Interviewer: The target is a nucleotidyltransferase domain protein from the Terrabacteria group.

Its sequence is: MLLERVPLTLERLRERKAEILAVAAKHGASNLRVFGSVARGKADGNSDLDLLVDLEEGRSLWDLGGLTADLEDLLGVRVDVGTARSLRPEIRDEVIAEAIAL

The starting minibinder is: SFKLNVPKDLAIMLDFMKKHGLVLKVNTWDEFEDAFDLLAEEHPQYKNLTDKEKFRVVDELVKAFRFYVSESVRRGESPQ

Here is the predicted structure of the unmutated complex.
């Protein structure tokens, strides 16, 4: 947990990649990608971490909710985790195109 | 045009989803839209939305629902 609101960067996330992937696997999530302000290098100290993931078959939005909560506890920032299909259709291609593998 | 009140309209949608056993079954934007269409059949305030209004309402309610789910899990609350 960060005590100060230091801007989140892709490089700082990658320093904790093993921990992030372990939490994701617990919830059946894989193929973690970063999008939004962190991916664009424009995050500030109040920015959310936007993650795009794949979920294994049989998982639900409630698994994403658990993943979100665990990642927020791990990282000390607000996190928004979704799948491509949880996004409204018109922005899916844009988000996928900007997303950067963790 | 329709005026969305996110806390109120989410509460109506959640109540509907719980009543119909949909809370654990809705996982995609399109599934949420389908559930909203069923809601609209029972709730006249949603029945005559234009396609643009419906899309906006569904998009805002999906965001609100995902937040509700995340917060519910954080508090140790179970879905139905």
């Amino acid at each position: 947990m960060l005590l100060e609101r230091v801007p989140l960067t892709l490089e700082r996330l990658r320093e904790r990649k093993a921990e992030i992937l372990a939490v994701a696997a617990k919830h059946g999530a894989s193929n973690l990608r970063v999008f939004g302000s962190v991916a664009r290098g424009k995050a500030d100290g109040n920015s959310d971490l936007d993650l795009l993931v794949d979920l294994e078959e049989g998982r639900s939005l409630w698994d994403l909710g658990g993943l979100t909560a665990d990642l927020e506890d791990l990282l000390g920032v607000r996190v928004d985790v979704g799948t491509a299909r949880s996004l409204r259709p018109e922005i899916r291609d844009e988000v996928i195109a900007e997303a950067i593998a963790l | 045009s329709f005026k969305l009140n996110v806390p109120k309209d989410l509460a109506i949608m959640l109540d509907f989803m719980k009543k119909h056993g949909l809370v654990l079954k809705v996982n995609t934007w399109d599934e949420f839209e389908d559930a909203f269409d069923l809601l609209a059949e029972e709730h006249p305030q949603y029945k005559n939305l234009t396609d643009k209004e419906k899309f906006r309402v569904v998009d805002e309610l999906v965001k609100a629902f995902r937040f509700y789910v995340s917060e519910s899990v954080r508090r140790g609350e179970s879905p139905q």

All structures and binding effects here are computed estimates that experiments would have to confirm.

The first mutant is p.Asp30Glu + p.Val73Leu. Binder Asp30 forms a salt bridge with target Arg92, and Val73 rests against target Trp62, Gly65 and Gly66. Does predicted binding improve?

Designer: No, it declines sharply, and the binder has no reliable placement. Both side chains grow, so crowding is possible, but this pair alone cannot show which matters. The starting design remains the parent, the best so far.

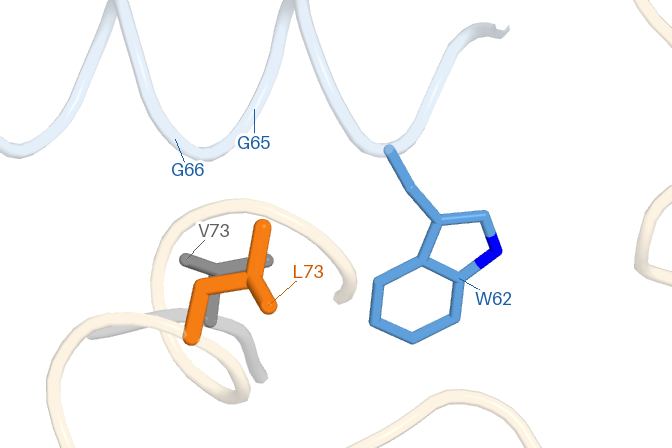
Binder p.Val73Leu near target Trp62, Gly65 and Gly66, with the old side chain gray, the new one orange and target residues blue. The close-ups each come from a single predicted structure, whose polar contacts are dashed; the text goes by what most predictions agree on, which may be fewer bonds.

Interviewer: Binder loop residue Val26 only grazes target Leu61. Does p.Val26Leu strengthen or weaken the complex?

Designer: Neither, by prediction. Leucine also just grazes Leu61, so the extra carbon seems to find little to cover. The parent stays.

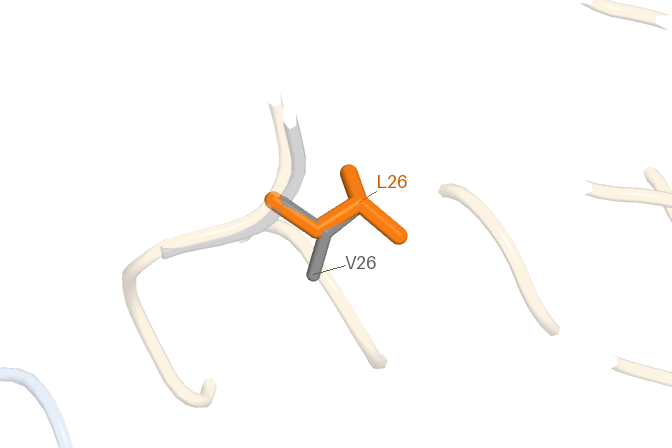
Binder p.Val26Leu, with no target residue close enough to draw.

Interviewer: Val62, in the binder's third helix, scarcely reaches target Ser86. Does p.Val62Phe hurt binding?

Designer: No, it is predicted to help greatly. Phe62 lies against Ser86, probably filling space that valine leaves open. Binder Asp30 also gains a salt bridge to target Arg85, and binder Arg66 now meets target Leu61. This mutant becomes the parent.

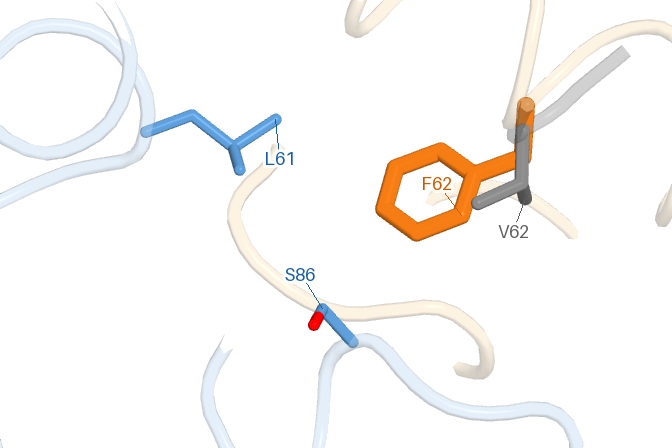
Binder p.Val62Phe with target Leu61 and Ser86.

Interviewer: Binder loop residue Asn27 touches target Ser60 and hydrogen-bonds to the backbone of target Leu61. Does p.Asn27Ser improve on the parent?

Designer: No, predicted binding declines. Serine keeps the hydrogen bond but loses Ser60, and the bridge from binder Asp30 to target Arg85 disappears. Asparagine's greater reach may matter alongside its hydrogen bond, and it stays.

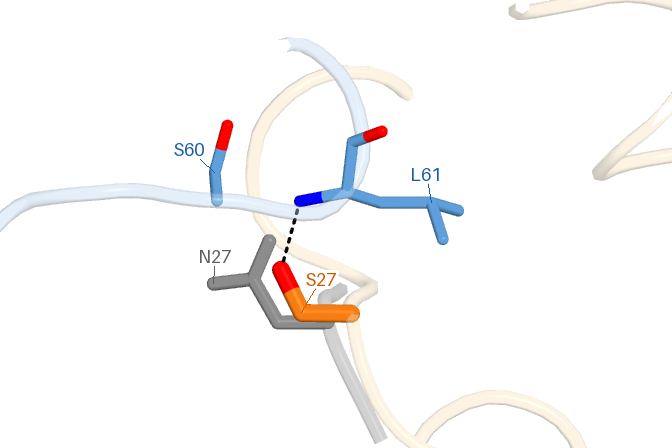
Binder p.Asn27Ser with target Ser60 and Leu61.

Interviewer: In the third helix, binder Val69 contacts target Leu61 and Trp62, while Val73 covers target Trp62, Gly65 and Gly66. Does p.Val69Leu + p.Val73Ser strengthen or weaken the complex?

Designer: It weakens the modelled complex severely, leaving no dependable pose. Leucine may crowd a close fit, while serine removes nonpolar surface, but their effects cannot be separated. Both valines stay.

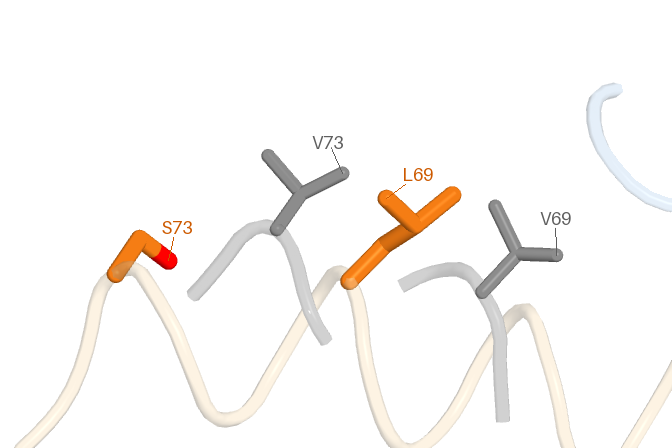
Binder p.Val69Leu + p.Val73Ser, with the parent overlaid on the mutant's pose.

Interviewer: Binder Phe55, earlier in that helix, has no steady target contact in this parent. Does p.Phe55Ile hurt binding?

Designer: No, the prediction is that it helps. Ile55 only brushes target Arg88 and Glu90, so the contacts do not explain the gain. It joins Phe62 in the new parent.

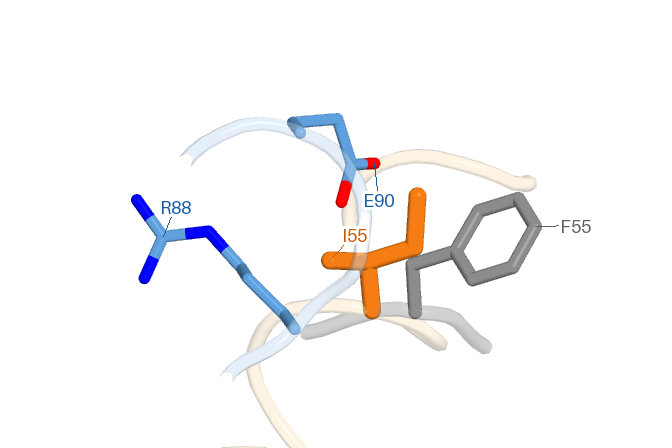
Binder p.Phe55Ile with target Arg88 and Glu90.

Interviewer: Binder Phe65, also in that helix, sits against target Leu61, and Val69 against target Leu61 and Trp62. Is binding better with p.Phe65Trp + p.Val69Leu?

Designer: No, computed binding declines. Leu69 keeps both partners, but Trp65 hardly touches Leu61. Binder Phe62 gains contact with target Leu61, while binder Leu24 loses target Trp62. The added bulk may disturb the nonpolar packing, and neither replacement is kept.

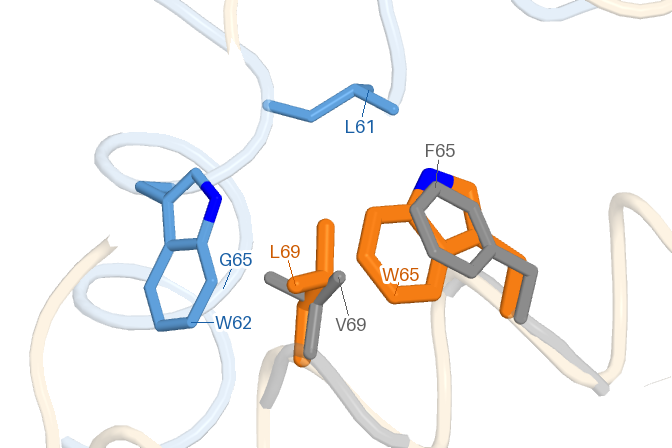
Binder p.Phe65Trp + p.Val69Leu with target Leu61, Trp62 and Gly65.

Interviewer: Binder Arg74, late in the third helix, touches target Ala69 and forms salt bridges with target Glu72 and Asp73. Does p.Arg74Glu make the complex stronger or weaker?

Designer: Weaker, as modelled. Glutamate still touches Ala69 but puts a negative charge beside two acidic side chains. Attraction likely turns into repulsion, so the parent keeps arginine.

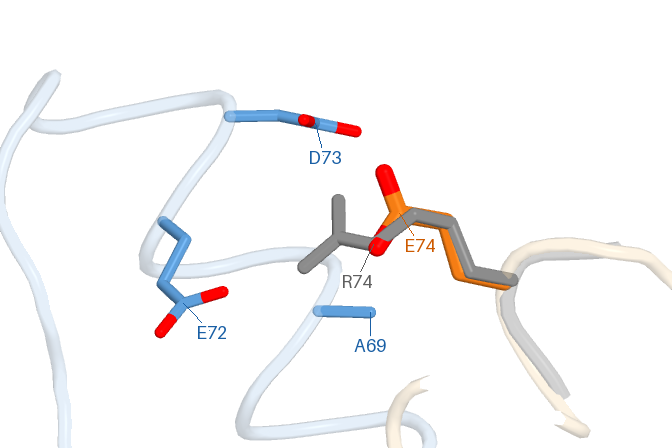
Binder p.Arg74Glu with target Ala69, Glu72 and Asp73.

Interviewer: Trp29, in the binder's second helix, lies across target Leu87, Arg88 and Pro89, and its backbone hydrogen-bonds to that of target Arg85. Does p.Trp29Glu hurt?

Designer: Yes, it badly hurts predicted binding. Of those contacts only Arg88 remains, and binder Asp30 loses its bridge to target Arg92. An acid might seem suited to so many arginines, but it apparently cannot replace the broad ring. Trp29 stays.

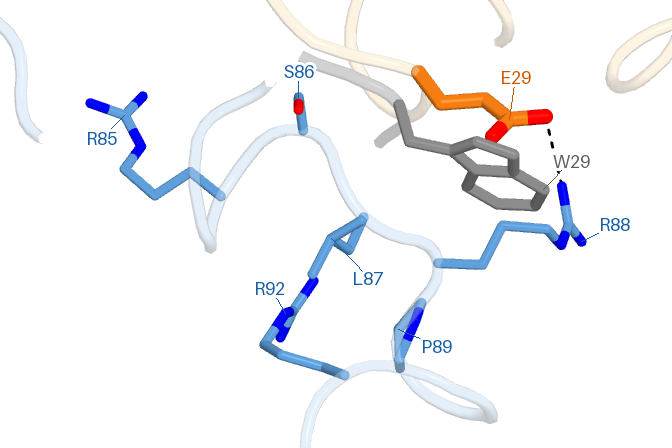
Binder p.Trp29Glu with target Arg85, Leu87, Arg88, Pro89 and Arg92.

Interviewer: Its neighbour, binder Asp30, pairs with target Arg92. Does p.Asp30Glu alone improve binding?

Designer: No, predicted binding is on a par, so the parent stands. The longer acid keeps the salt bridge. That casts suspicion on p.Val73Leu in the first mutant, although the parent there is different.

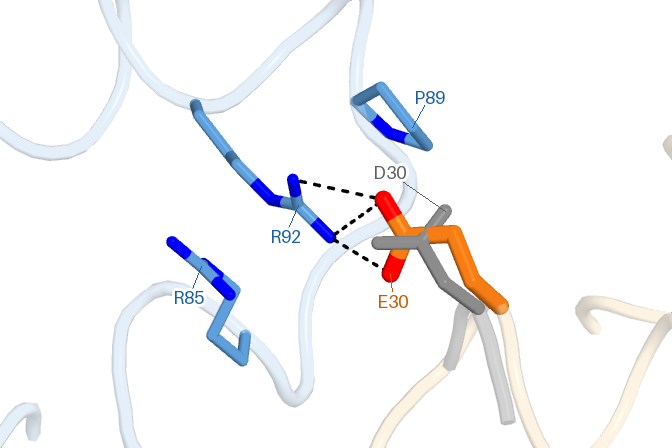
Binder p.Asp30Glu with target Arg85, Pro89 and Arg92.

Interviewer: Back in the third helix, binder Phe65 meets target Leu61, and Ser72 meets target Trp62. Does p.Phe65Asn + p.Ser72Thr strengthen or weaken the complex?

Designer: It is predicted to weaken it greatly, and no trustworthy pose emerges. Losing the nonpolar ring beside Leu61 is a plausible cause, though threonine's extra methyl could contribute. Neither is carried forward.

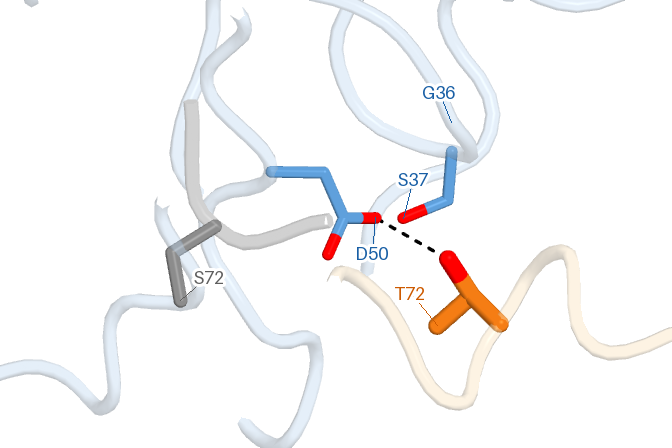
Binder p.Ser72Thr with target Gly36, Ser37 and Asp50, the parent overlaid on the mutant's pose.

Interviewer: Binder Trp29 holds target Arg85 and Leu87 through Pro89, while binder Arg66 touches target Leu61 and pairs with target Asp80. Does p.Trp29Gln + p.Arg66Trp hurt binding?

Designer: Yes, expected binding falls steeply, and the binder's position becomes uncertain. The pair removes a broad ring from the second helix and a positive charge from the third. Either loss could be responsible, and the parent is unchanged.

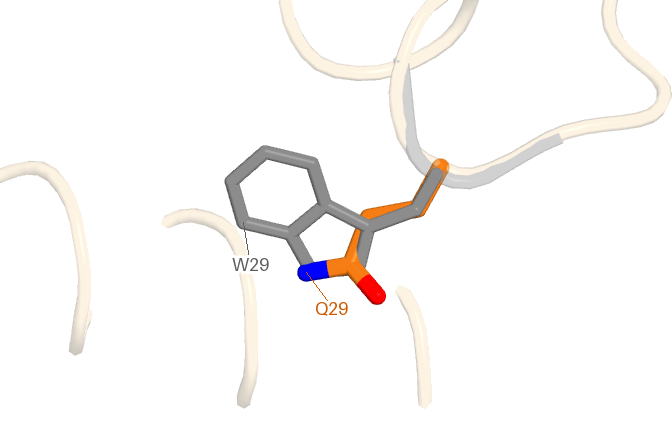
Binder p.Trp29Gln, with the parent overlaid on the mutant's pose.

Interviewer: Binder Phe62 rests on target Ser86, and Val69 on target Leu61 and Trp62. Does p.Phe62Tyr + p.Val69Leu bind better than the parent?

Designer: No, it is predicted to bind worse. Both positions keep their partners. Binder Arg66 gains a hydrogen bond to the backbone of target Val81, while binder Val23 loses target Trp62, which gives no clear explanation. All three mutants carrying Leu69 fare worse, but none isolates it. The parent stays.

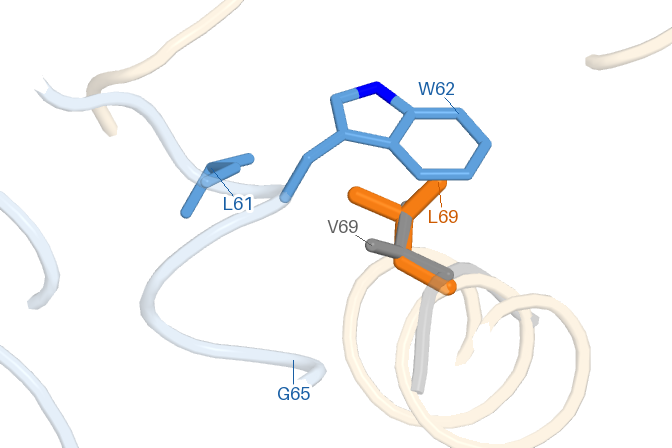
Binder p.Val69Leu with target Leu61, Trp62 and Gly65.

Interviewer: What about p.Phe65Asp alone, replacing the binder ring beside target Leu61? Is the complex stronger or weaker?

Designer: Far weaker, by prediction, with no credible placement. A short, charged side chain is probably costly to bury against leucine, and aspartate also suits helices poorly. Phe65 is retained.

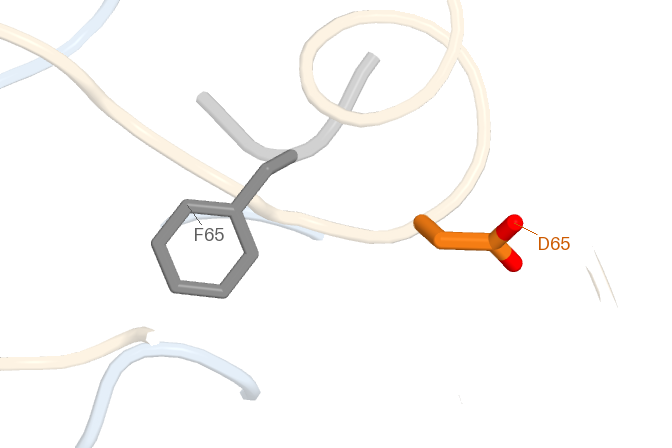
Binder p.Phe65Asp, with the parent overlaid on the mutant's pose.

Interviewer: In the binder's loop, Asn27 touches target Ser60 and Leu61 and hydrogen-bonds to the latter's backbone, while Thr28 touches target Arg85. Does p.Asn27Val + p.Thr28Trp hurt?

Designer: Yes, computed binding suffers greatly. Trp28 spreads over target Leu55, Leu64, Thr83, Arg85 and Ser86, binder Glu31 gains a bridge to target Arg85, and binder Phe62 meets target Leu61. Yet Val27 loses the hydrogen bond and barely reaches Leu61. That loss may outweigh the added contacts, or the tryptophan may strain the loop. Neither is kept.

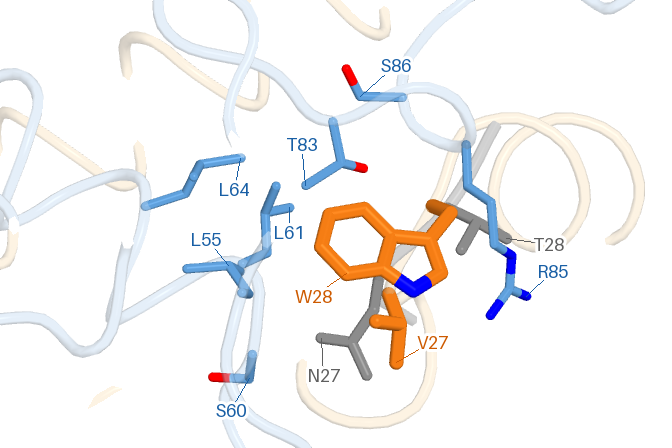
Binder p.Asn27Val + p.Thr28Trp with target Leu55, Ser60, Leu61, Leu64, Thr83, Arg85 and Ser86.

Interviewer: Next, p.Asn27Met + p.Pro79Leu changes that same hydrogen-bonding asparagine and a binder loop proline lying against target Trp62. Does binding improve?

Designer: No, it is predicted to drop sharply. Leu79 still meets Trp62, and Met27 touches target Leu55 and Ser60 but makes no hydrogen bond to Leu61. This again suggests the bond matters, though losing proline's rigidity may also cost something. The parent stands.

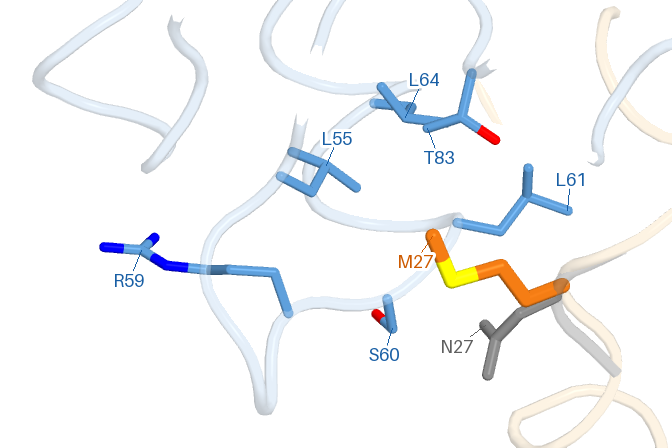
Binder p.Asn27Met with target residues including Leu55, Ser60 and Leu61.

Interviewer: In the third helix, binder Tyr68 only skims target Trp62, and Ser70 contacts target Gly65 and Thr68. Does p.Tyr68Trp + p.Ser70Lys strengthen or weaken the complex?

Designer: It strengthens the modelled complex. Trp68 settles against Trp62. Lys70 keeps serine's partners, reaches target Ala69 and forms a salt bridge with target Glu72. Fuller aromatic packing and charge pairing could each help, and both replacements enter the new parent.

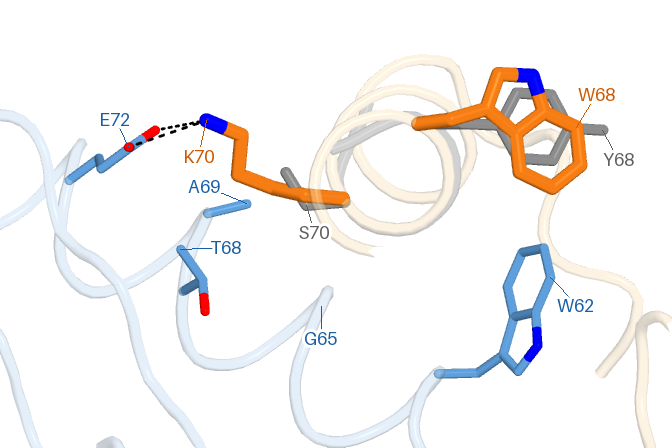
Binder p.Tyr68Trp + p.Ser70Lys with target Trp62, Gly65, Thr68, Ala69 and Glu72.

Interviewer: Binder loop residues Val23 and Leu24 both lean on target Trp62. Does p.Val23Arg + p.Leu24Phe hurt binding?

Designer: No, predicted binding is essentially unchanged. Arg23 has a backbone hydrogen bond with Trp62, and Phe24 maintains the packing. This stretch seems tolerant, but the parent is retained.

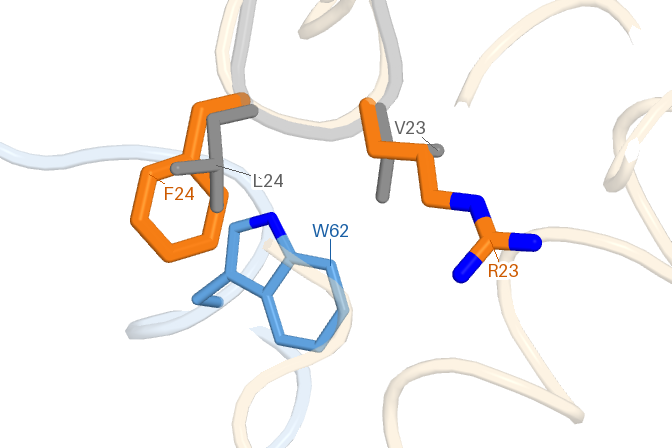
Binder p.Val23Arg + p.Leu24Phe with target Trp62.

Interviewer: Which design comes out best overall?

Designer: The one carrying p.Phe55Ile + p.Val62Phe + p.Tyr68Trp + p.Ser70Lys. It is predicted to bind far better than the start, with a confidently modelled interface.

Its sequence is: SFKLNVPKDLAIMLDFMKKHGLVLKVNTWDEFEDAFDLLAEEHPQYKNLTDKEKIRVVDELFKAFRFWVKESVRRGESPQ

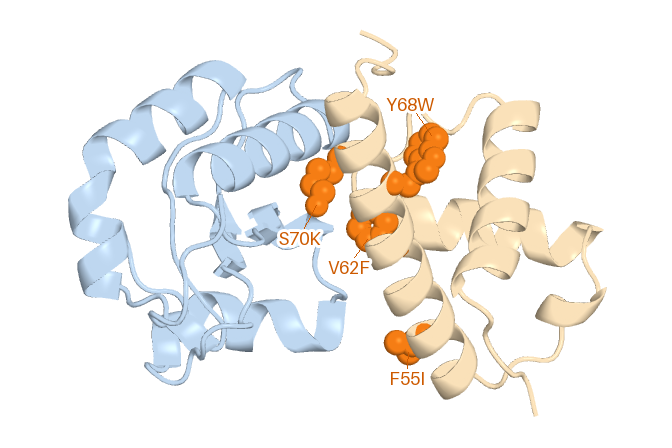
The whole final complex, with the target pale blue, the binder pale orange and side chains that differ from the start as orange spheres.

Interviewer: What does this target want from a binder?

Designer: The predictions favor a close, largely nonpolar fit around target Leu61 and Trp62, supplied by binder Phe65, Trp68 and the compact Val69 and Val73. Along the target stretch from Arg85 to Pro89, they favor aromatic rings at binder positions 29 and 62. At binder position 27 they prefer asparagine, which combines packing with a hydrogen bond to the target backbone. Isoleucine is preferred over phenylalanine at binder position 55, for unclear reasons.

They also favor complementary charges: an acid at binder position 30 for target Arg92, binder Arg66 for target Asp80, and binder Lys70 and Arg74 for the target's acidic Glu72 and Asp73 patch. The evidence for positions 66, 68, 69, 70 and 73 comes only from paired replacements.

They disfavor acids at binder positions 29, 65 and 74 and, less certainly, extra bulk at 65, 69 and 73 or a nonpolar side chain at 27, even when contacts are gained elsewhere.